The target is a C-GCAxxG-C-C family protein from Bilophila wadsworthia, possibly just one domain of it. The site is a mostly helical patch where tryptophan, isoleucine, threonine and proline lie among charged residues. The binder is a 116-residue nanobody, numbered sequentially like the target rather than by an antibody scheme.

Target sequence: MMVSYGRCAQKICRIFAEHLGITEKQALGMSAPFGCGLGHAETCGCVAAALLVLGLRHAPESMEDAEKMAAVLQEKSSEFEKCFVERWGGLTCKAILKTDIAATSTAMKEAAEAGLFATICAPMIEDTCTILKEMLEEKV

Starting nanobody: EVQLVESGGGQVETGGSLRLSCQASGSTSSILIIAWFRQRPGKEREFVATILRRGGSTTYGSSVKGRFTISRDNAKSTVYLQMNSLKPEDTAVYYCYAYTPKSTSWGQGTQVTVSS

Computed backbone of the complex, before any changes:
Amino acid sequence: MMVSYGRCAQKICRIFAEHLGITEKQALGMSAPFGCGLGHAETCGCVAAALLVLGLRHAPESMEDAEKMAAVLQEKSSEFEKCFVERWGGLTCKAILKTDIAATSTAMKEAAEAGLFATICAPMIEDTCTILKEMLEEKV
Amino acid sequence: EVQLVESGGGQVETGGSLRLSCQASGSTSSILIIAWFRQRPGKEREFVATILRRGGSTTYGSSVKGRFTISRDNAKSTVYLQMNSLKPEDTAVYYCYAYTPKSTSWGQGTQVTVSS
């Protein structure tokens, strides 16, 4: 049963891989370390993946371009984060799950066995994809 | 906040069916998820099914997948759990659970007993 958690970021990035011009291997590899809030109940994997997707959508061509694009990238990041916080109550696994899944060496496994990831994170992945699809379809 | 009232529990024979209802009241517009949990005799509370109110995505625990169906009626602020092909192992107190950005809420529970 442990395989059903910690994959939020990979699930999201894989969905958007073709749209963003990256391979499935790249999507899965780049996103893999963000599971379970960096393994520490920190930044939610859905949030991390969403920021990666938006970063690719608005990708700068160089470091010089990155400086020029900084305001646009921050605006898109903030737009997602505001929407996500309004829906899910925070940007970290602790805030979203309303418990510290990294508090002890067994807390994460206990949360998984109690169904916390299946109850909250699985629907959250779907909602994150919905938010991203809407944001990626925006035209100016 | 949100108050939850379960109904529909009772006694049924193996192979039978029951439908549980969870009526939500209070600040129901803030609810993002409604879920069902159960506590079997001598066991910890465990996940059964969840539904995302936005879009209606559903997920099920492995022991009930294919037998139980979660559904909703937004007009009545009610979520249902249709339980088919019941087994003695499904005997438990079933709890409704609501998730909002700021809090979670539990119902009082309803007993389901599946006899041999």

Nothing here is measured experimentally; the structures and binding effects are all computational predictions.

## Variant 1: positions 97 and 104

The binder gets glutamate in place of Tyr97 and valine in place of Thr104, both in CDR3. The old residues rest against the target's Thr119 and Lys98, respectively. The prediction is that this pair badly hurts binding. No reliable complex emerges, possibly because a charge is poorly tolerated where the ring covered Thr119, so the starting design remains the current lead.

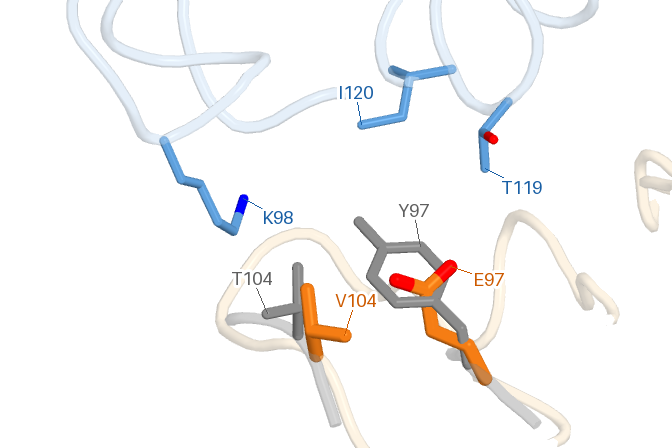
Glutamate in place of Tyr97 and valine in place of Thr104 near target Lys98, Thr119 and Ile120, with old side chains gray, new ones orange and target residues blue. Dashes in these pictures mark polar contacts in a single prediction; only those that persist from model to model count as bonds in the text.

## Variant 2: positions 32 and 104

Here it is isoleucine in place of Leu32, which touches target Trp88 from CDR1, and again valine in place of Thr104, beside target Lys98. Honestly, this mutant looks like an improvement in predicted binding, and it becomes the current lead. Ile32 reaches target Arg87 as well as Trp88, and Val104 keeps the Lys98 contact, though binder Ile33 loses target Thr119 and binder Tyr99 loses target Ile96. The extra reach may help, but the two mutations can't be separated. Valine's acceptability here does make glutamate the likelier problem in variant 1.

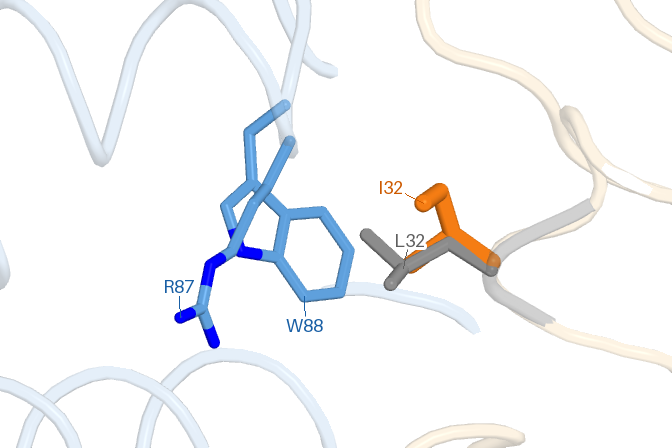
Isoleucine in place of Leu32, with target Arg87 and Trp88.

## Variant 3: position 50

This variant has glutamate in place of Thr50, a CDR2 residue that hydrogen-bonds to the backbone of target Thr119 and nestles against Thr119 and Pro123. Taken on its own, the mutation appears to strongly disfavor predicted binding. The model can't place the binder with confidence. A longer, charged side chain probably neither fits nor reproduces threonine's short hydrogen bond.

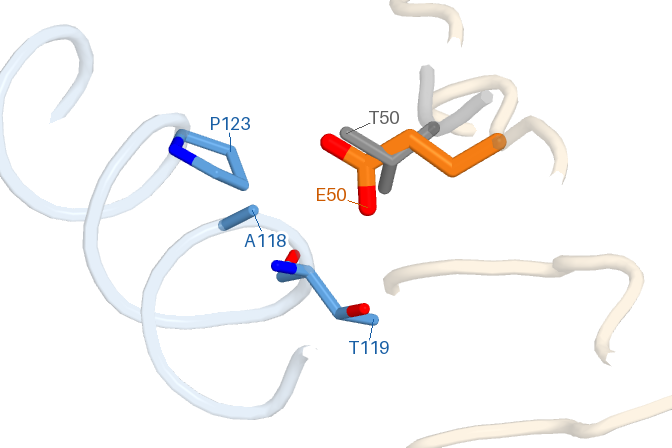
Glutamate in place of Thr50, with target Ala118, Thr119 and Pro123.

## Variant 4: positions 50 and 101

Next come leucine in place of Thr50, the partner of target Thr119 and Pro123, and arginine in place of Pro101, which touches target Arg87 and makes a backbone hydrogen bond to target Lys98. Together they seem to do heavy damage to modelled binding, and no dependable complex forms. Either could be responsible: leucine has no hydroxyl, while arginine loosens the loop and brings positive charge near two basic residues.

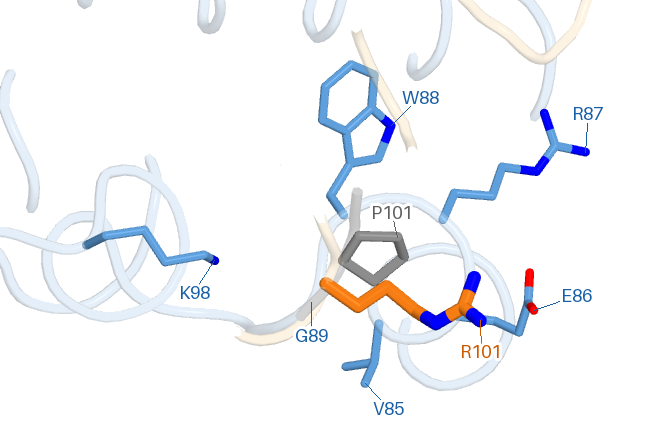
Arginine in place of Pro101, with target residues including Glu86, Arg87, Trp88 and Lys98.

## Variant 5: positions 52 and 54

CDR2 takes serine in place of both Leu52 and Arg54. The leucine lies against target Trp88, Pro123 and Asp127, and the arginine touches target Arg87 despite their like charges. This mutant looks like a big step backward in the prediction. Ser52 keeps Pro123 and hydrogen-bonds to target Glu126, which Ser54 only grazes. Binder Ile33 regains target Thr119, and binder Thr59 loses target Ala122. The lost packing probably outweighs both the new bond and any relief from repulsion.

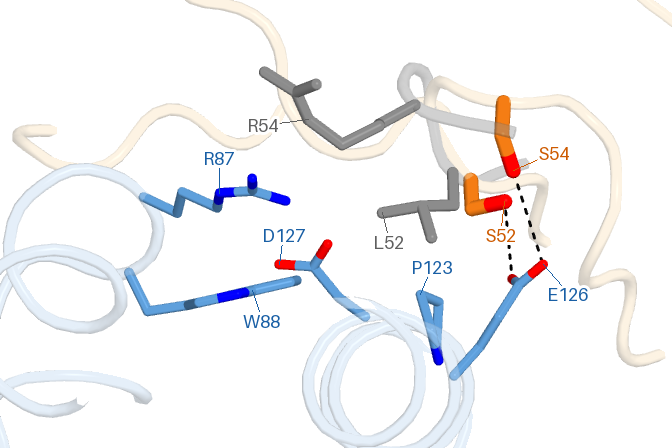
Serine in place of Leu52 and Arg54, with target Arg87, Trp88, Pro123, Glu126 and Asp127.

## Variant 6: position 103

The mutation is aspartate in place of Ser103, which just brushes target Lys98. By itself, it appears neutral for computed binding and isn't kept. You might expect a salt bridge, but the aspartate hardly reaches the lysine either.

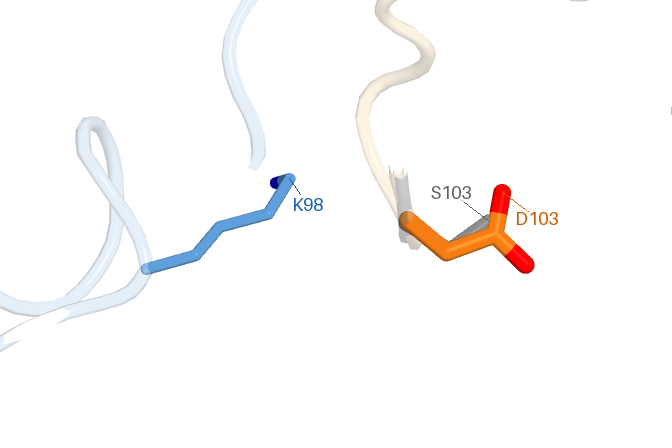
Aspartate in place of Ser103, with target Lys98.

## Variant 7: position 32

Now it is phenylalanine in place of Ile32, which contacts target Arg87 and Trp88. The model says this hurts binding severely. Phe32 keeps Arg87 but loses Trp88, suggesting that a broad, rigid ring can't settle where the smaller side chain does.

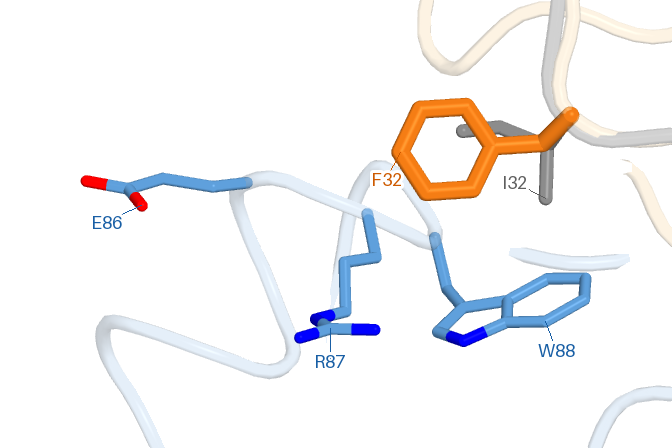
Phenylalanine in place of Ile32, with target Glu86, Arg87 and Trp88.

## Variant 8: positions 52 and 97

This one has alanine in place of Leu52, which spans target Trp88, Pro123 and Asp127, and phenylalanine in place of Tyr97, next to target Thr119. Frankly, predicted binding looks far worse. Phe97 still meets Thr119, but Ala52 only skims Pro123. Binder Ile32 also loses target Arg87, and binder Val104 loses target Lys98. As in variant 5, shrinking position 52 is the likely cause, though it is never tested alone.

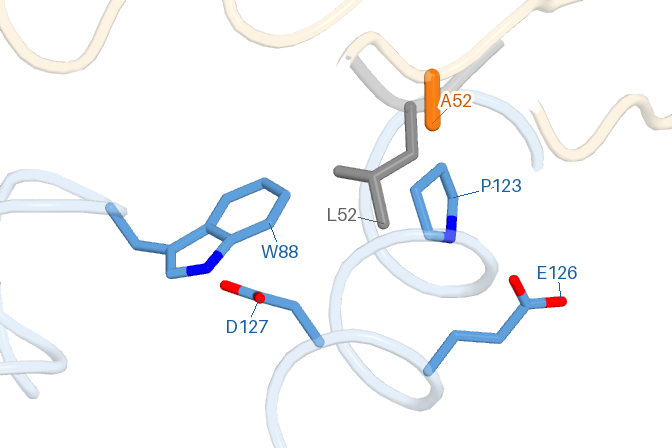
Alanine in place of Leu52, with target Trp88, Pro123, Glu126 and Asp127.

## Variant 9: positions 32 and 59

Phenylalanine in place of Ile32, the neighbor of target Arg87 and Trp88, now comes with methionine in place of Thr59, which touches target Ala122. As a pair, they appear to strongly disfavor modelled binding, leaving no trustworthy binding geometry. Phenylalanine is already costly alone, so this says little about methionine.

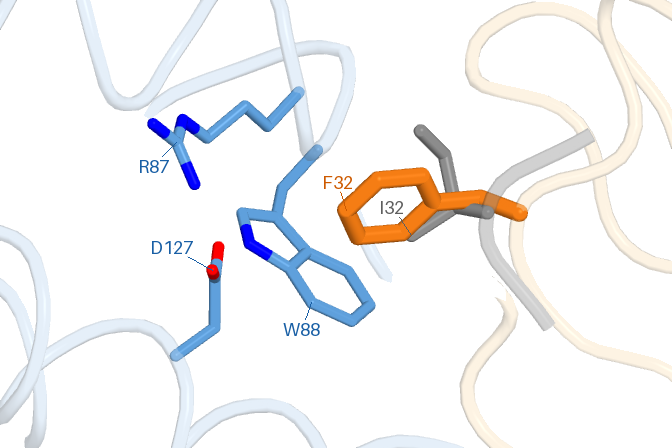
Phenylalanine in place of Ile32, with target Arg87, Trp88 and Asp127.

## Variant 10: positions 33 and 103

The binder receives threonine in place of both Ile33 and Ser103. The isoleucine sits among target Trp88, Ile120 and Pro123, while the serine is at the fringe of target Lys98. These mutations are predicted to hurt binding a great deal, and the docking becomes uncertain. Since position 103 tolerates aspartate, the likelier cause is a smaller, polar residue in Ile33's hydrophobic surroundings.

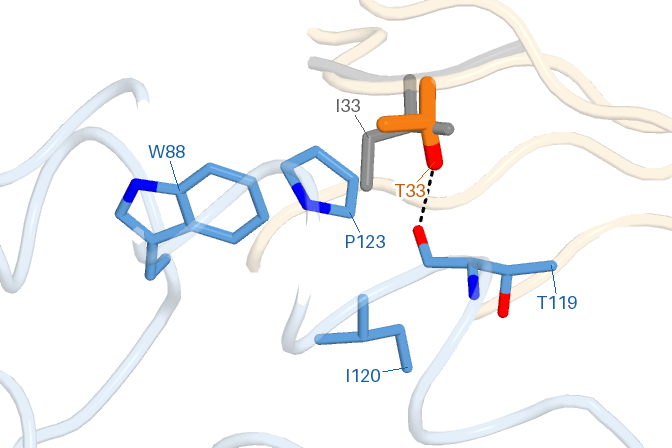
Threonine in place of Ile33, with target Trp88, Thr119, Ile120 and Pro123.

## Variant 11: positions 32 and 58

Here we have glutamine in place of Ile32, beside target Arg87 and Trp88, and alanine in place of Thr58, which has no lasting target contact. The mutant looks like a step forward in computed binding and becomes the current lead. Gln32 keeps both neighbors, and Ala58 stays off the interface. Binder Leu52 adds target Glu126, while binder Thr59 loses target Ala122. A flexible, polar side chain may suit the charged edge near Arg87, but neither mutation can be credited alone.

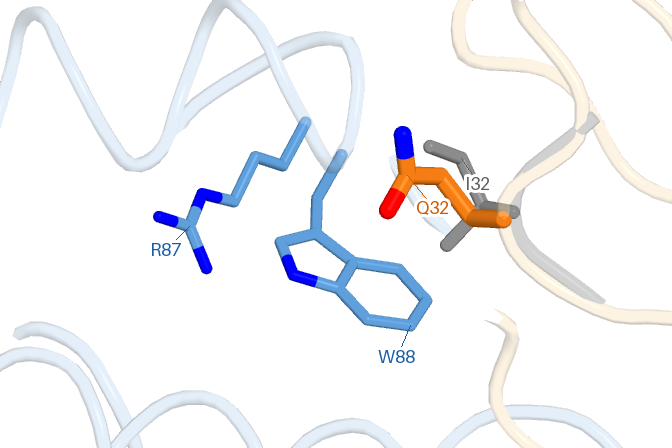
Glutamine in place of Ile32, with target Arg87 and Trp88.

## Variant 12: position 33

This variant tries leucine in place of Ile33, which contacts target Trp88, Ile120 and Pro123. On its own, it appears to leave predicted binding about the same, so isoleucine stays. Leu33 trades Ile120 for target Thr119, and binder Gln32 gains a hydrogen bond to target Asp127. A hydrophobic residue of equal size seems to fill the space comparably.

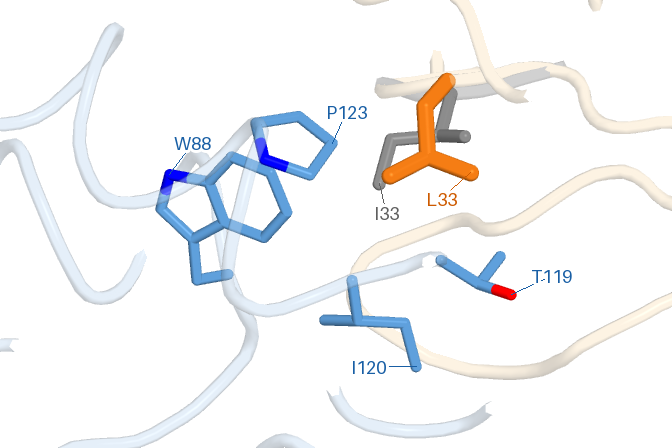
Leucine in place of Ile33, with target Trp88, Thr119, Ile120 and Pro123.

## Variant 13: position 99

The change is aspartate in place of Tyr99. This CDR3 tyrosine hydrogen-bonds to the backbones of target Trp88 and Ile96 and lies against Trp88, Lys98 and Ile120. The expected effect is a severe loss of binding. No convincing complex is found, presumably because a short, charged side chain leaves a largely nonpolar pocket unfilled.

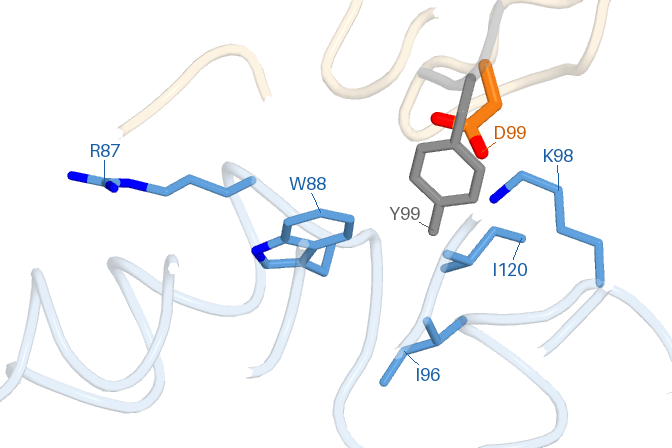
Aspartate in place of Tyr99, overlaid on the earlier design's pose, with target Arg87, Trp88, Ile96, Lys98 and Ile120.

## Variant 14: position 53

CDR2 gets isoleucine in place of Arg53, which makes no consistent contact with the target. Honestly, this looks like a gain in modelled binding, and it takes over as the current lead. Ile53 has no steady partner either, so the contacts don't explain the result. An effect on loop shape or overall charge is only a guess.

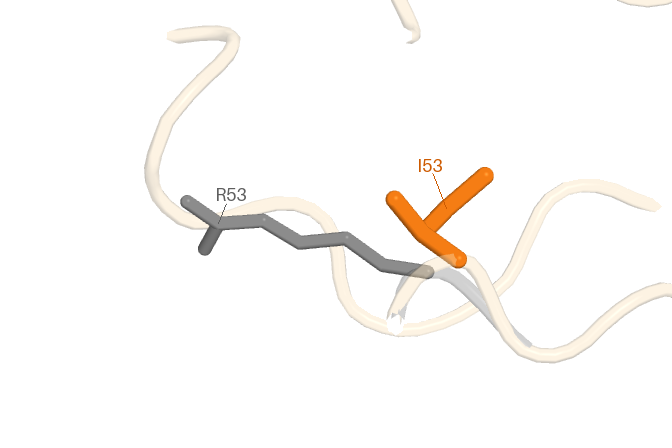
Isoleucine in place of Arg53, with no target residue near enough to draw.

## Variant 15: positions 100 and 101

The mutations are arginine in place of Thr100 and leucine in place of Pro101. Both old residues make backbone hydrogen bonds to target Lys98, and the proline also touches target Arg87. Taken together, they appear to disfavor predicted binding. Both bonds survive, Leu101 adds target Trp88, and binder Ile33 picks up target Thr119. However, binder Gln32 loses Arg87 and Trp88, and binder Leu52 loses target Glu126. The bulkier CDR3 may be displacing its neighbors.

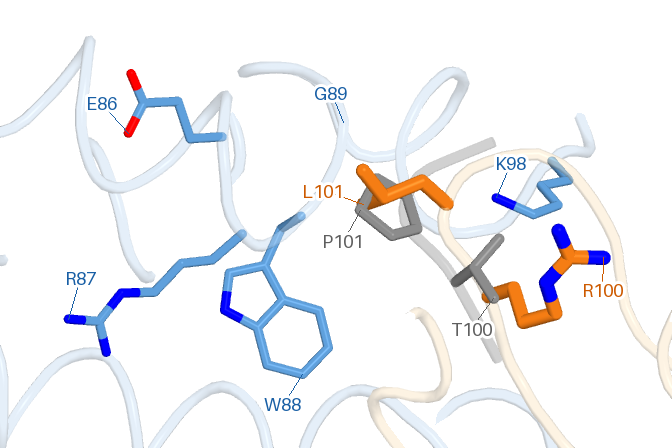
Arginine in place of Thr100 and leucine in place of Pro101, with target residues including Arg87, Trp88 and Lys98.

## Variant 16: positions 99 and 102

This variant puts lysine in place of Tyr99, which now touches target Trp88, Ile96, Lys98 and Ile120, and tyrosine in place of Lys102, which only brushes target Lys98. The pair seems to hurt computed binding. Lys99 keeps Ile120 and Ile96, including the bond to the Ile96 backbone, but loses Trp88 and Lys98, while Tyr102 stays peripheral. Binder Ile33 gains target Thr119, but binder Thr100, Pro101 and Val104 all let go of Lys98. A slender cation probably can't brace the loop as a ring does.

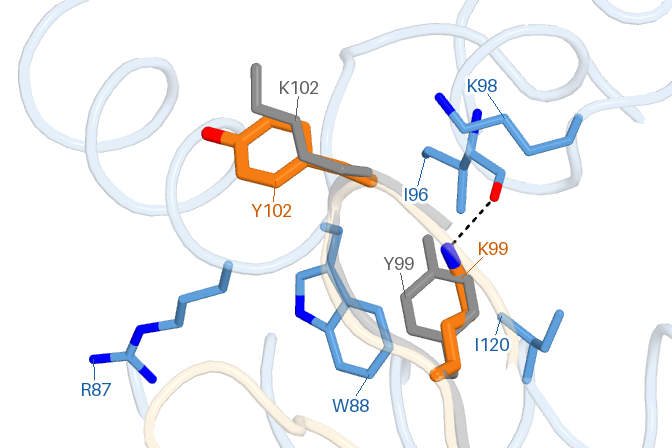
Lysine in place of Tyr99 and tyrosine in place of Lys102, with target Arg87, Trp88, Ile96, Lys98 and Ile120.

## Variant 17: positions 99 and 103

Here it is phenylalanine in place of Tyr99, with its bonds to the target's Trp88 and Ile96 backbones, and arginine in place of Ser103, on the edge of target Lys98. In the prediction this mutant looks like a wash, and the current lead stands. Phe99 loses both hydrogen bonds but still contacts Trp88, Ile96 and Ile120. It and binder Val104 lose Lys98, which Arg103 only grazes. Unless arginine is compensating, the ring matters more than the hydroxyl.

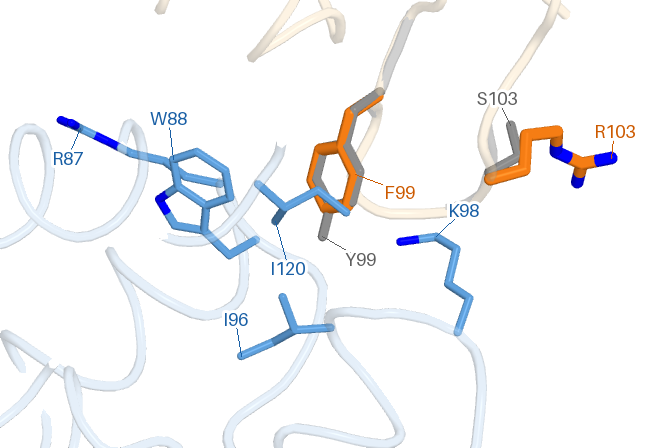
Phenylalanine in place of Tyr99 and arginine in place of Ser103, with target Arg87, Trp88, Ile96, Lys98 and Ile120.

## The overall best design

Variant 14 is the best, with a confidently modelled interface and predicted binding far better than the start. It carries glutamine in place of Leu32, isoleucine in place of Arg53, alanine in place of Thr58 and valine in place of Thr104.

Final sequence: EVQLVESGGGQVETGGSLRLSCQASGSTSSIQIIAWFRQRPGKEREFVATILIRGGSATYGSSVKGRFTISRDNAKSTVYLQMNSLKPEDTAVYYCYAYTPKSVSWGQGTQVTVSS

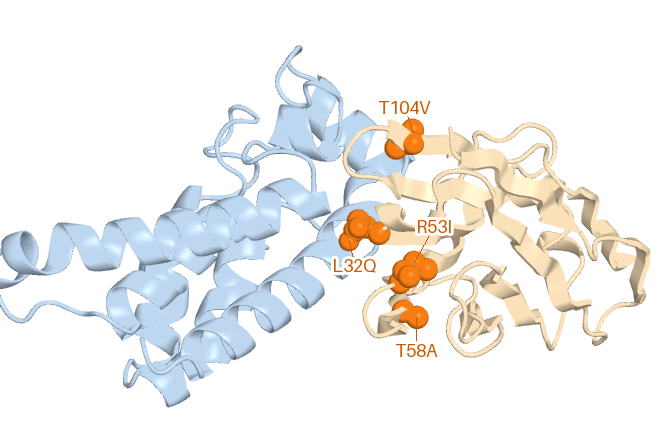
The whole final complex, with the target pale blue, the binder pale orange and side chains that differ from the start as orange spheres.

## What this target wants

The predictions favor covering target Trp88, Ile120 and Pro123 with the binder's nonpolar side chains: isoleucine or leucine at 33, leucine at 52 and an aromatic ring at 99. Around target Thr119, they favor keeping the small, hydrogen-bonding Thr50 and the ring at 97, supported by the binder's untested framework residues Phe37 and Phe47.

At the edges, binder Thr100 and Pro101 hold target Lys98 through backbone hydrogen bonds, and binder Arg54 forms a salt bridge with target Asp127 in the final model. Position 32 suits a medium-sized, nonaromatic residue, with glutamine in the best design. Position 103 accepts either charge, and isoleucine beats arginine at 53 without a steady target contact.

The predictions argue against phenylalanine at 32, glutamate at 50 and aspartate at 99. From paired mutations, and so less certainly, they also discourage shrinking 33 or 52, leucine at 50, glutamate at 97, lysine at 99 and extra bulk at 100 and 101.